User: The target is dUTPase from the Bacillus cereus group.

Target sequence: MKEKLQEILEMQRVFDARVCEEHGLEPDKRVGNLVLALYVELGELANETRCFKDWSVKPPSEREIILEEFVDGIHFVNSLALVFDREEALLYIKVEPVNKGITIVEQFNRVYSAISSMDWVYKNSKWRDVEHELVKVYQEYFWLGQALGFTFDDIYSAYIKKNKKNHERQDVGY

Starting minibinder: MDEDLKKLIDELEELLDGLETEEDMREAFYTMYFQQDYEGVDLFEGIDLDEMLEDPEAMKELAEEFIEYLEENN

Predicted starting complex, target first:
Amino acid sequence: MKEKLQEILEMQRVFDARVCEEHGLEPDKRVGNLVLALYVELGELANETRCFKDWSVKPPSEREIILEEFVDGIHFVNSLALVFDREEALLYIKVEPVNKGITIVEQFNRVYSAISSMDWVYKNSKWRDVEHELVKVYQEYFWLGQALGFTFDDIYSAYIKKNKKNHERQDVGY
Amino acid sequence: MDEDLKKLIDELEELLDGLETEEDMREAFYTMYFQQDYEGVDLFEGIDLDEMLEDPEAMKELAEEFIEYLEENN
Repeated sequence: MKEKLQEILEMQRVFDARVCEEHGLEPDKRVGNLVLALYVELGELANETRCFKDWSVKPPSEREIILEEFVDGIHFVNSLALVFDREEALLYIKVEPVNKGITIVEQFNRVYSAISSMDWVYKNSKWRDVEHELVKVYQEYFWLGQALGFTFDDIYSAYIKKNKKNHERQDVGY
Repeated sequence: MDEDLKKLIDELEELLDGLETEEDMREAFYTMYFQQDYEGVDLFEGIDLDEMLEDPEAMKELAEEFIEYLEENN
């Protein structure tokens, strides 16, 4: 697991460096946009699962669609870790145990809470390290993936595919 | 209880015997930090992780408080 996480973090570094160079971006100034992108992605993922729509009988989207949206969130957390220079800390997540006794909706809400806490610590961080808040976001996000029925290998393979697609989009100016 | 908690405590004690690198220190810290059933105790409130990573004795003191909490609730 750690070796595969190291690989996707290095792939993320290469892609983010490309984006910053091609668009003249300063990595330190991207934090606010990346946090918002992560919030938006979590909402898009929730919409594909339809887990909160107790008034509807429509089924969730296909597994592959949900998985593609899921790896977009990993992308943004990885980007934040690289901006914070704390990507190595993400290797300490514990992905095997799923949170017992909570619903998928509850796990979504835990991820939202963790992002909010990290954002607050970042903005007030003169006296506090953001690292463990960032690692908590990553941990809660992987627990969400497991609650949705994705293995680590599912996520890894989908990330590889999505990273390739992201590079192709930069080639044509998406 | 709590064969899972005994296993956690044993794992943590083994990690504490070998706090030689920053990697060892992070492994010990996050082993405690991600305990899911850990409620109502703010042992991690106000912690400066950068200082903890450079201070093995402070890490051991934190772990001892954590183990005492776990043992008192079992």

Expert: All structures and effects on binding described here are computed predictions, not laboratory measurements.

User: What happens with binder mutations Phe29 to Glu and Leu49 to Met?

Expert: These positions lie in helices 2 and 3, with no contacts to assign because the starting design has no reliable placement. The mutant outperforms it in silico and becomes the running best. Glu29 hydrogen-bonds to target His132, despite like-charged target Glu131 nearby, and Met49 rests against the same histidine. Engaging that ring may settle the binder, though neither mutation is tested alone.

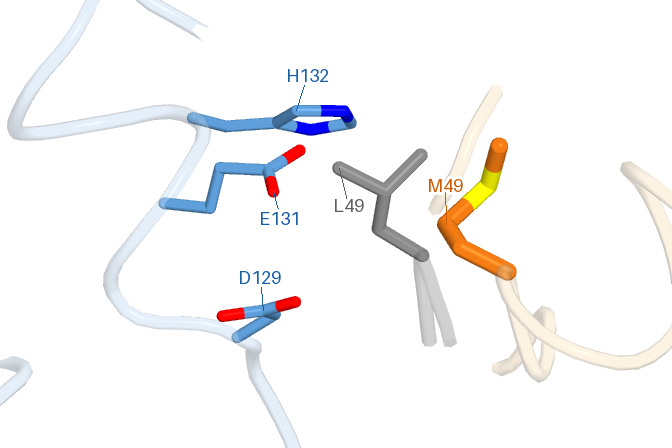
Leu49 to Met near target Asp129, Glu131 and His132, with the old side chain gray, the new one orange and target residues blue. These views use one predicted model apiece and draw its polar contacts as dashes; the discussion ignores those that don't recur across predictions.

User: What about Gln36 to Arg with Asp50 to Asn?

Expert: Neither Gln36, in a loop, nor Asp50, in helix 3, touches the target consistently. In silico, the pair underperforms the running best. The mutant cannot be placed reliably, and the old contacts do not explain why.

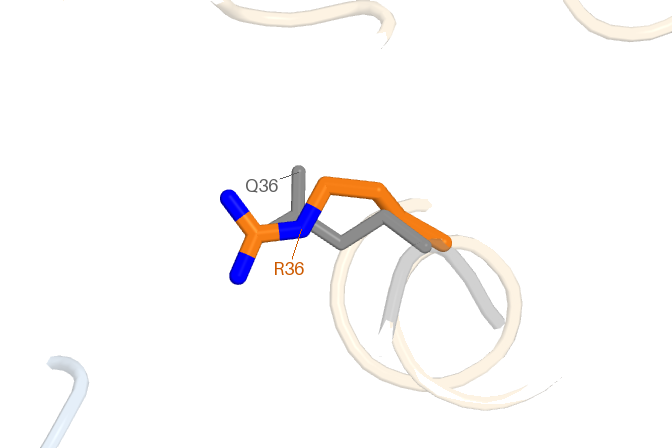
Gln36 to Arg, with no target residue close enough to draw.

User: And Arg26 to Met, Tyr33 to Phe and Phe34 to Thr?

Expert: All sit in helix 2. Arg26 lies against target Tyr92 and forms a salt bridge with Glu131. Tyr33 touches target His132 and hydrogen-bonds to its backbone, while Phe34 meets target Ile93, Lys94, Val135 and Gln139. This mutant underperforms in silico. Its placement is uncertain, perhaps because methionine lacks the charge and threonine covers less nonpolar surface.

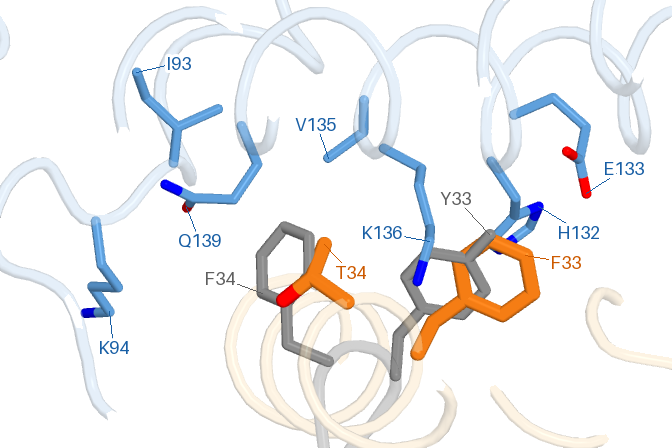
Phe34 to Thr and Tyr33 to Phe near target Ile93, Lys94, His132, Val135 and Gln139.

User: How do Glu29 to Thr, Tyr38 to Phe and Met49 to Gly fare?

Expert: Glu29 and Met49 contact target His132, and the loop's Tyr38 leans on target Trp143. The combination underperforms in silico, with no dependable pose. Shorter side chains may leave His132 less covered, but the mutations' effects cannot be separated.

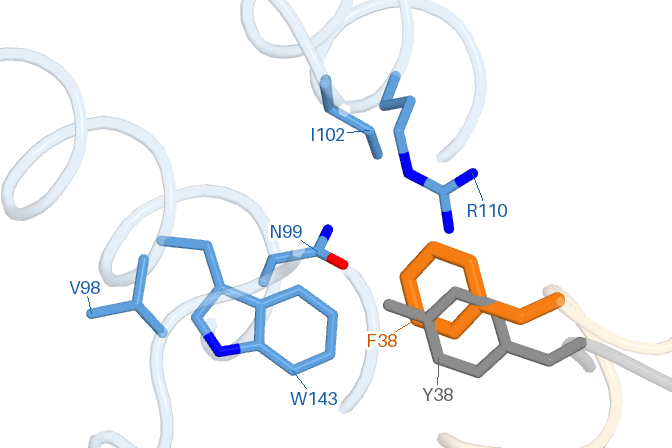
Tyr38 to Phe near target Ile102, Arg110 and Trp143.

User: What comes of Asp4 to Glu, Lys7 to Arg and Glu27 to Val?

Expert: In helix 1, Asp4 pairs with target Lys100, and Lys7 has no regular partner. In helix 2, Glu27 pairs with target Lys2 and touches Tyr92. Here the mutant underperforms by a wide margin in silico. No clear pose emerges, and losing the charge at position 27 is a plausible cause, since the other mutations conserve theirs.

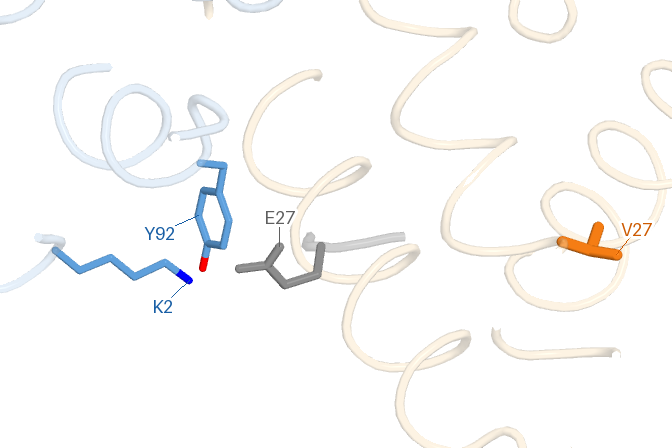
Glu27 to Val, overlaid on the earlier pose, with target Lys2 and Tyr92.

User: What about Arg26 to Val, Asp42 to Glu and Phe44 to Tyr?

Expert: Arg26 engages target Tyr92 and Glu131. In the loop, Asp42 pairs with target Arg128 and Phe44 touches target His132. In silico, this mutant greatly underperforms. Its position is unresolved, possibly because valine has neither arginine's reach nor its charge.

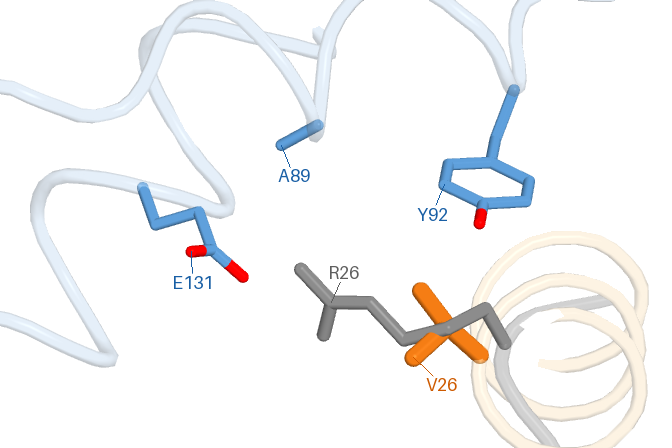
Arg26 to Val beside target Ala89, Tyr92 and Glu131.

User: And Glu27 to Ser with Phe44 to His?

Expert: Glu27 contacts target Lys2 and Tyr92, and Phe44 target His132. The pair underperforms in silico and yields no trustworthy placement. Serine, like valine, cannot form a salt bridge with the lysine, which may contribute.

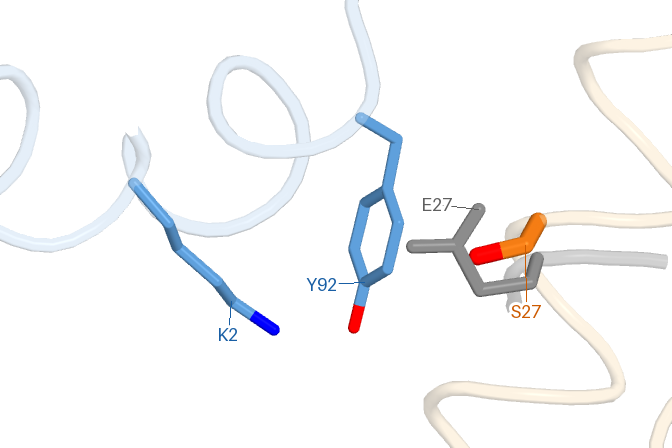
Glu27 to Ser beside target Lys2 and Tyr92.

User: How about Asp4 to Glu, Tyr33 to Phe and Phe34 to Pro?

Expert: The old residues meet the target at Lys100, His132 and the patch around Val135, respectively. The mutant underperforms heavily in silico. It has no settled pose; proline lacks a backbone amide hydrogen and may distort helix 2.

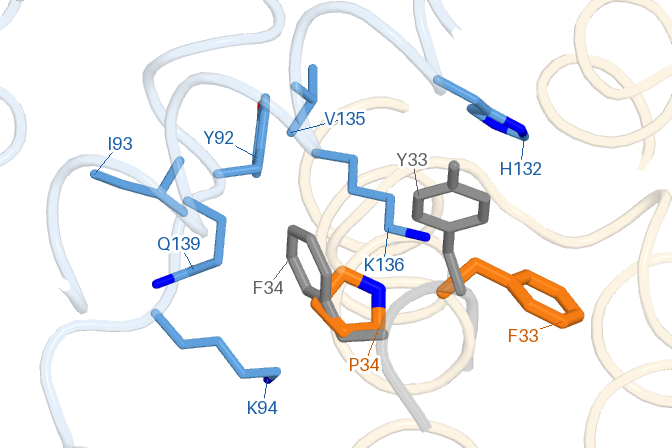
Phe34 to Pro and Tyr33 to Phe, overlaid on the earlier pose, near target Ile93, His132 and Val135.

User: What do Arg26 to Lys, Glu27 to Arg and Glu29 to Arg do?

Expert: Arg26 pairs with target Glu131, Glu27 pairs with target Lys2, and Glu29 hydrogen-bonds to target His132. Together the mutations sharply underperform in silico. No reliable contacts can be read, but reversing the charge at position 27 probably turns attraction to the lysine into repulsion.

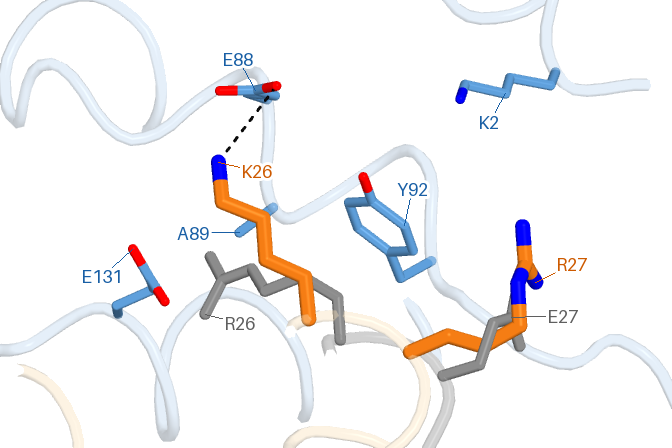
Arg26 to Lys and Glu27 to Arg near target Lys2, Tyr92 and Glu131.

User: And Tyr38 to Arg with Phe44 to Met?

Expert: These loop residues touch target Trp143 and His132, respectively. The mutant roughly matches the running best in silico and is not kept. Arg38 still lies against the tryptophan, while Met44 has no lasting contact. Target Arg128 switches from binder Asp42 to Asp50, and binder Thr31 and Met49 release target Lys94 and His132. Neither aromatic ring of the binder appears essential here.

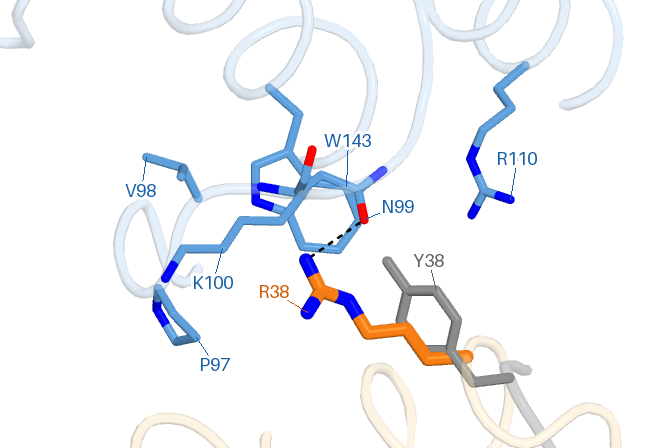
Tyr38 to Arg near target Pro97, Arg110 and Trp143.

User: What about Glu29 to Tyr, Thr31 to Ser and Met49 to Pro?

Expert: Glu29 and Met49 contact target His132, and Thr31, in helix 2, hydrogen-bonds to target Lys94. Performance in silico is about level, so the running best stays. Tyr29 hydrogen-bonds to and rests against the histidine, Pro49 also touches it, and Ser31 keeps the lysine bond. As the pose shifts, binder Phe34 gains packing but Tyr33 loses its hydrogen bond, so gains and losses may cancel.

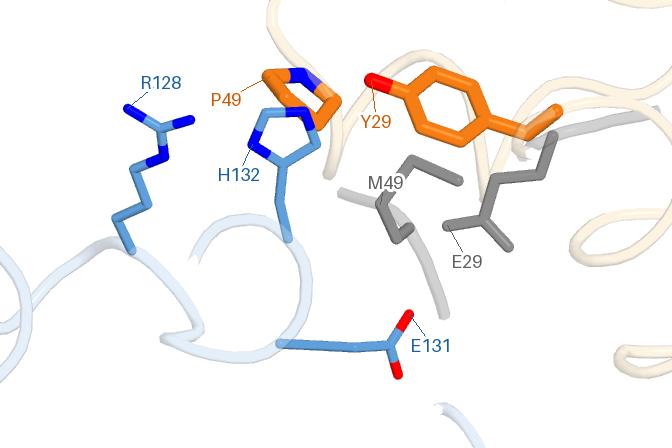
Glu29 to Tyr and Met49 to Pro beside target Arg128, Glu131 and His132.

User: How do Arg26 to Leu, Tyr30 to Trp and Phe34 to Thr fare?

Expert: Tyr30, in helix 2, nestles among target Tyr92, His132 and Val135 and hydrogen-bonds to Glu131. Arg26 shares target Tyr92 and Glu131, and Phe34 shares Val135. In silico the mutant underperforms severely. It cannot be positioned with confidence; tryptophan may be too bulky, while the other mutations give up charge and nonpolar surface.

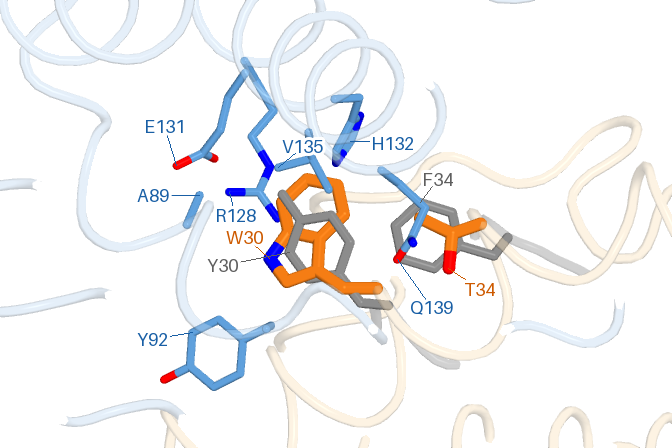
Tyr30 to Trp and Phe34 to Thr near target Tyr92, Glu131, His132 and Val135.

User: What comes of Glu29 to Tyr, Phe34 to Leu and Gln36 to Arg?

Expert: Glu29 bonds to target His132, Phe34 covers the patch around target Val135, and Gln36 has no stable partner. This mutant outperforms in silico and becomes the running best. In a shifted pose, Tyr29 adds packing to the histidine bond, and Leu34 meets target Lys94, Val135, Lys136 and Gln139. Arg36 reaches target Ile102, Trp143 and like-charged Arg110, hydrogen-bonds to Gln107 and pairs with Glu140. Binder Glu39 also replaces Asp37 as the partner of target Arg110. The broader interface probably helps, but Arg36 appeared earlier in an underperforming mutant, so its value seems to depend on context.

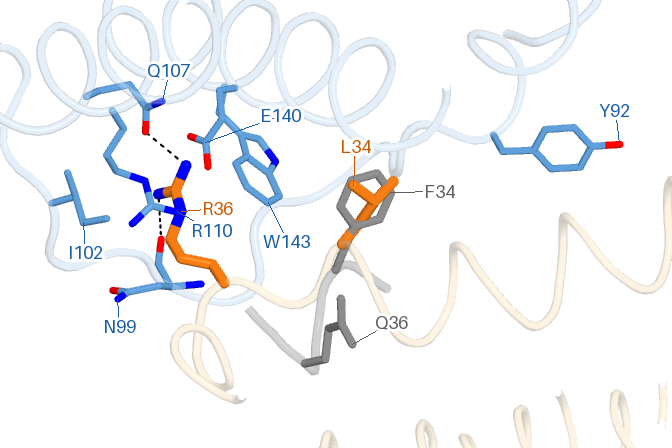
Phe34 to Leu and Gln36 to Arg near target Ile102, Gln107, Arg110, Glu140 and Trp143.

User: And Glu27 to Asn, Tyr30 to Phe and Arg36 to Leu?

Expert: Glu27 now pairs with target Lys2 and Lys94, Tyr30 hydrogen-bonds to target Glu131, and Arg36 occupies the site around target Gln107. The mutant greatly underperforms the running best in silico. The pose moves, with Asn27 and Phe30 keeping the packing but not the polar bonds, and Leu36 disengaging. Packing alone seems insufficient.

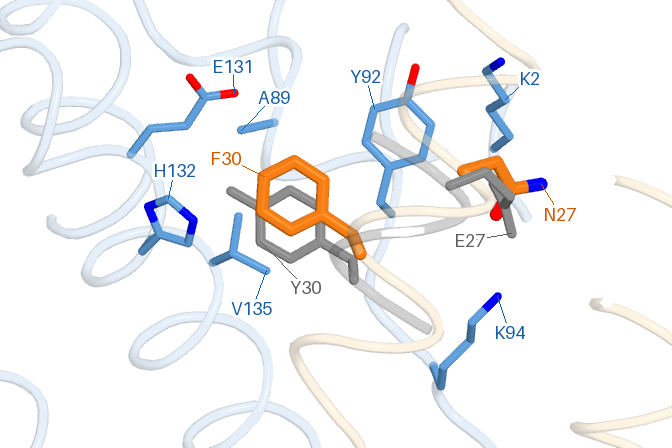
Tyr30 to Phe and Glu27 to Asn near target Lys2, Tyr92, Lys94 and Glu131.

User: What about Glu23 to Asp with Arg36 to Leu?

Expert: Glu23, in helix 2, only grazes target Tyr92, whereas Arg36 engages target Gln107, Glu140, Trp143 and their neighbors. In silico, the pair underperforms. The binder shifts, and Asp23 gains a salt bridge to target Lys2 and a hydrogen bond to Tyr92. However, Leu36 again finds no steady partner and Glu39 loses target Arg110, which probably outweighs those gains.

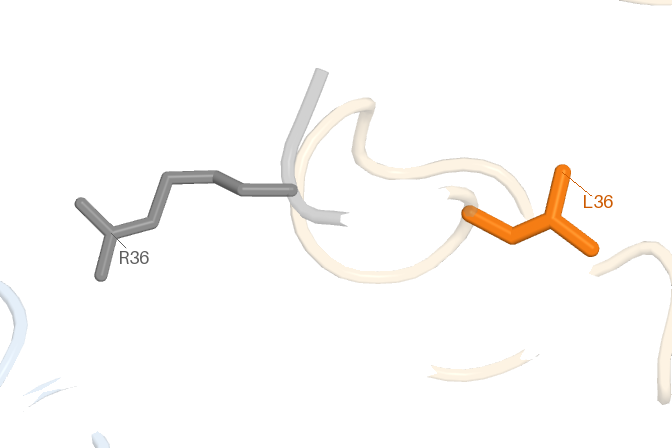
Arg36 to Leu, with the old binder overlaid on the new pose and no target residue close enough to draw.

User: How about Arg26 to Ile, Tyr30 to Ile and Asp37 to Glu?

Expert: Arg26 and Tyr30 both engage target Tyr92 and Glu131, while the loop's Asp37 makes no consistent contact. This mutant underperforms by a large margin in silico. Its pose is undetermined, plausibly because isoleucine offers neither a salt bridge nor a hydrogen bond to that glutamate.

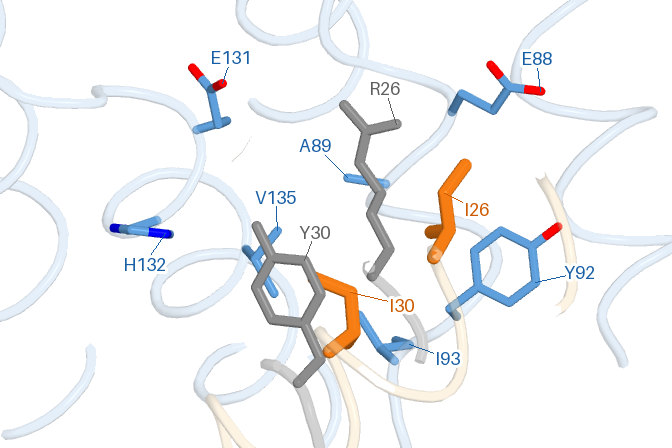
Tyr30 to Ile and Arg26 to Ile near target Ala89, Tyr92, Glu131 and His132.

User: What do Leu19 to Ile, Gly40 to Asp and Asp50 to Asn do?

Expert: Leu19 and Gly40 sit in loops without lasting target contacts. Asp50 now pairs with target Arg86 and makes a backbone hydrogen bond with like-charged target Asp129. The mutant outperforms in silico and becomes the running best. Ile19 and Asp40 remain unengaged, Asn50 hydrogen-bonds to target Arg86, and Met49 leaves target Asp129. The neutral amide may relieve repulsion, although it is never tested alone and also appeared in an earlier underperforming pair.

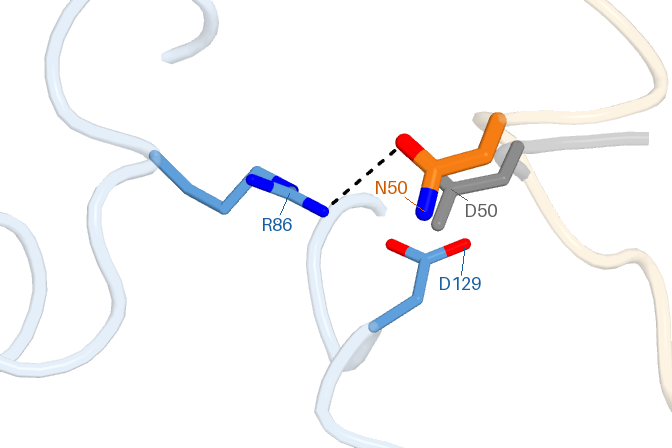
Asp50 to Asn beside target Arg86 and Asp129.

User: Which design is best overall?

Expert: That latest mutant, which far outperforms the start in silico. Its net mutations are Leu19 to Ile, Phe29 to Tyr, Phe34 to Leu, Gln36 to Arg, Gly40 to Asp, Leu49 to Met and Asp50 to Asn.

Its sequence: MDEDLKKLIDELEELLDGIETEEDMREAYYTMYLQRDYEDVDLFEGIDMNEMLEDPEAMKELAEEFIEYLEENN

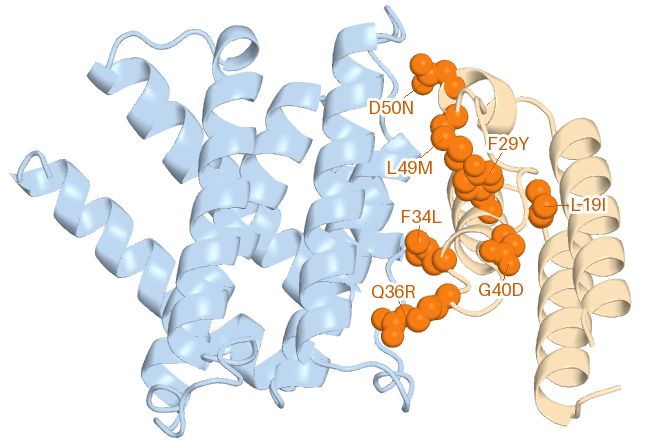
The final complex, with the target pale blue, the binder pale orange and side chains that differ from the start as orange spheres.

User: What does this target want from a binder?

Expert: The mutations come in groups, so preferences at single positions are inferences. The predictions favor a helix 2 that combines packing with matched polar groups. That means Arg26 for target Glu131, acidic Glu27 for target Lys2 and Lys94, and a small hydroxyl side chain at position 31 for target Lys94. Tyr30 fits among target Tyr92, His132 and Val135 while bonding to Glu131. Tyr29 and Tyr33 cover target His132, and a sizeable nonpolar residue such as Leu34 covers target Val135.

Beyond that helix, the favored pose has Arg36 reaching target Gln107 and Trp143, Glu39 pairing with target Arg110 and Lys136, Met49 against target Glu131, and neutral Asn50 bonding to target Arg86.

The predictions disfavor combinations that replace binder Arg26 or Tyr30, remove or reverse the charge at position 27, put threonine or proline at position 34, or trade an engaged Arg36 for leucine.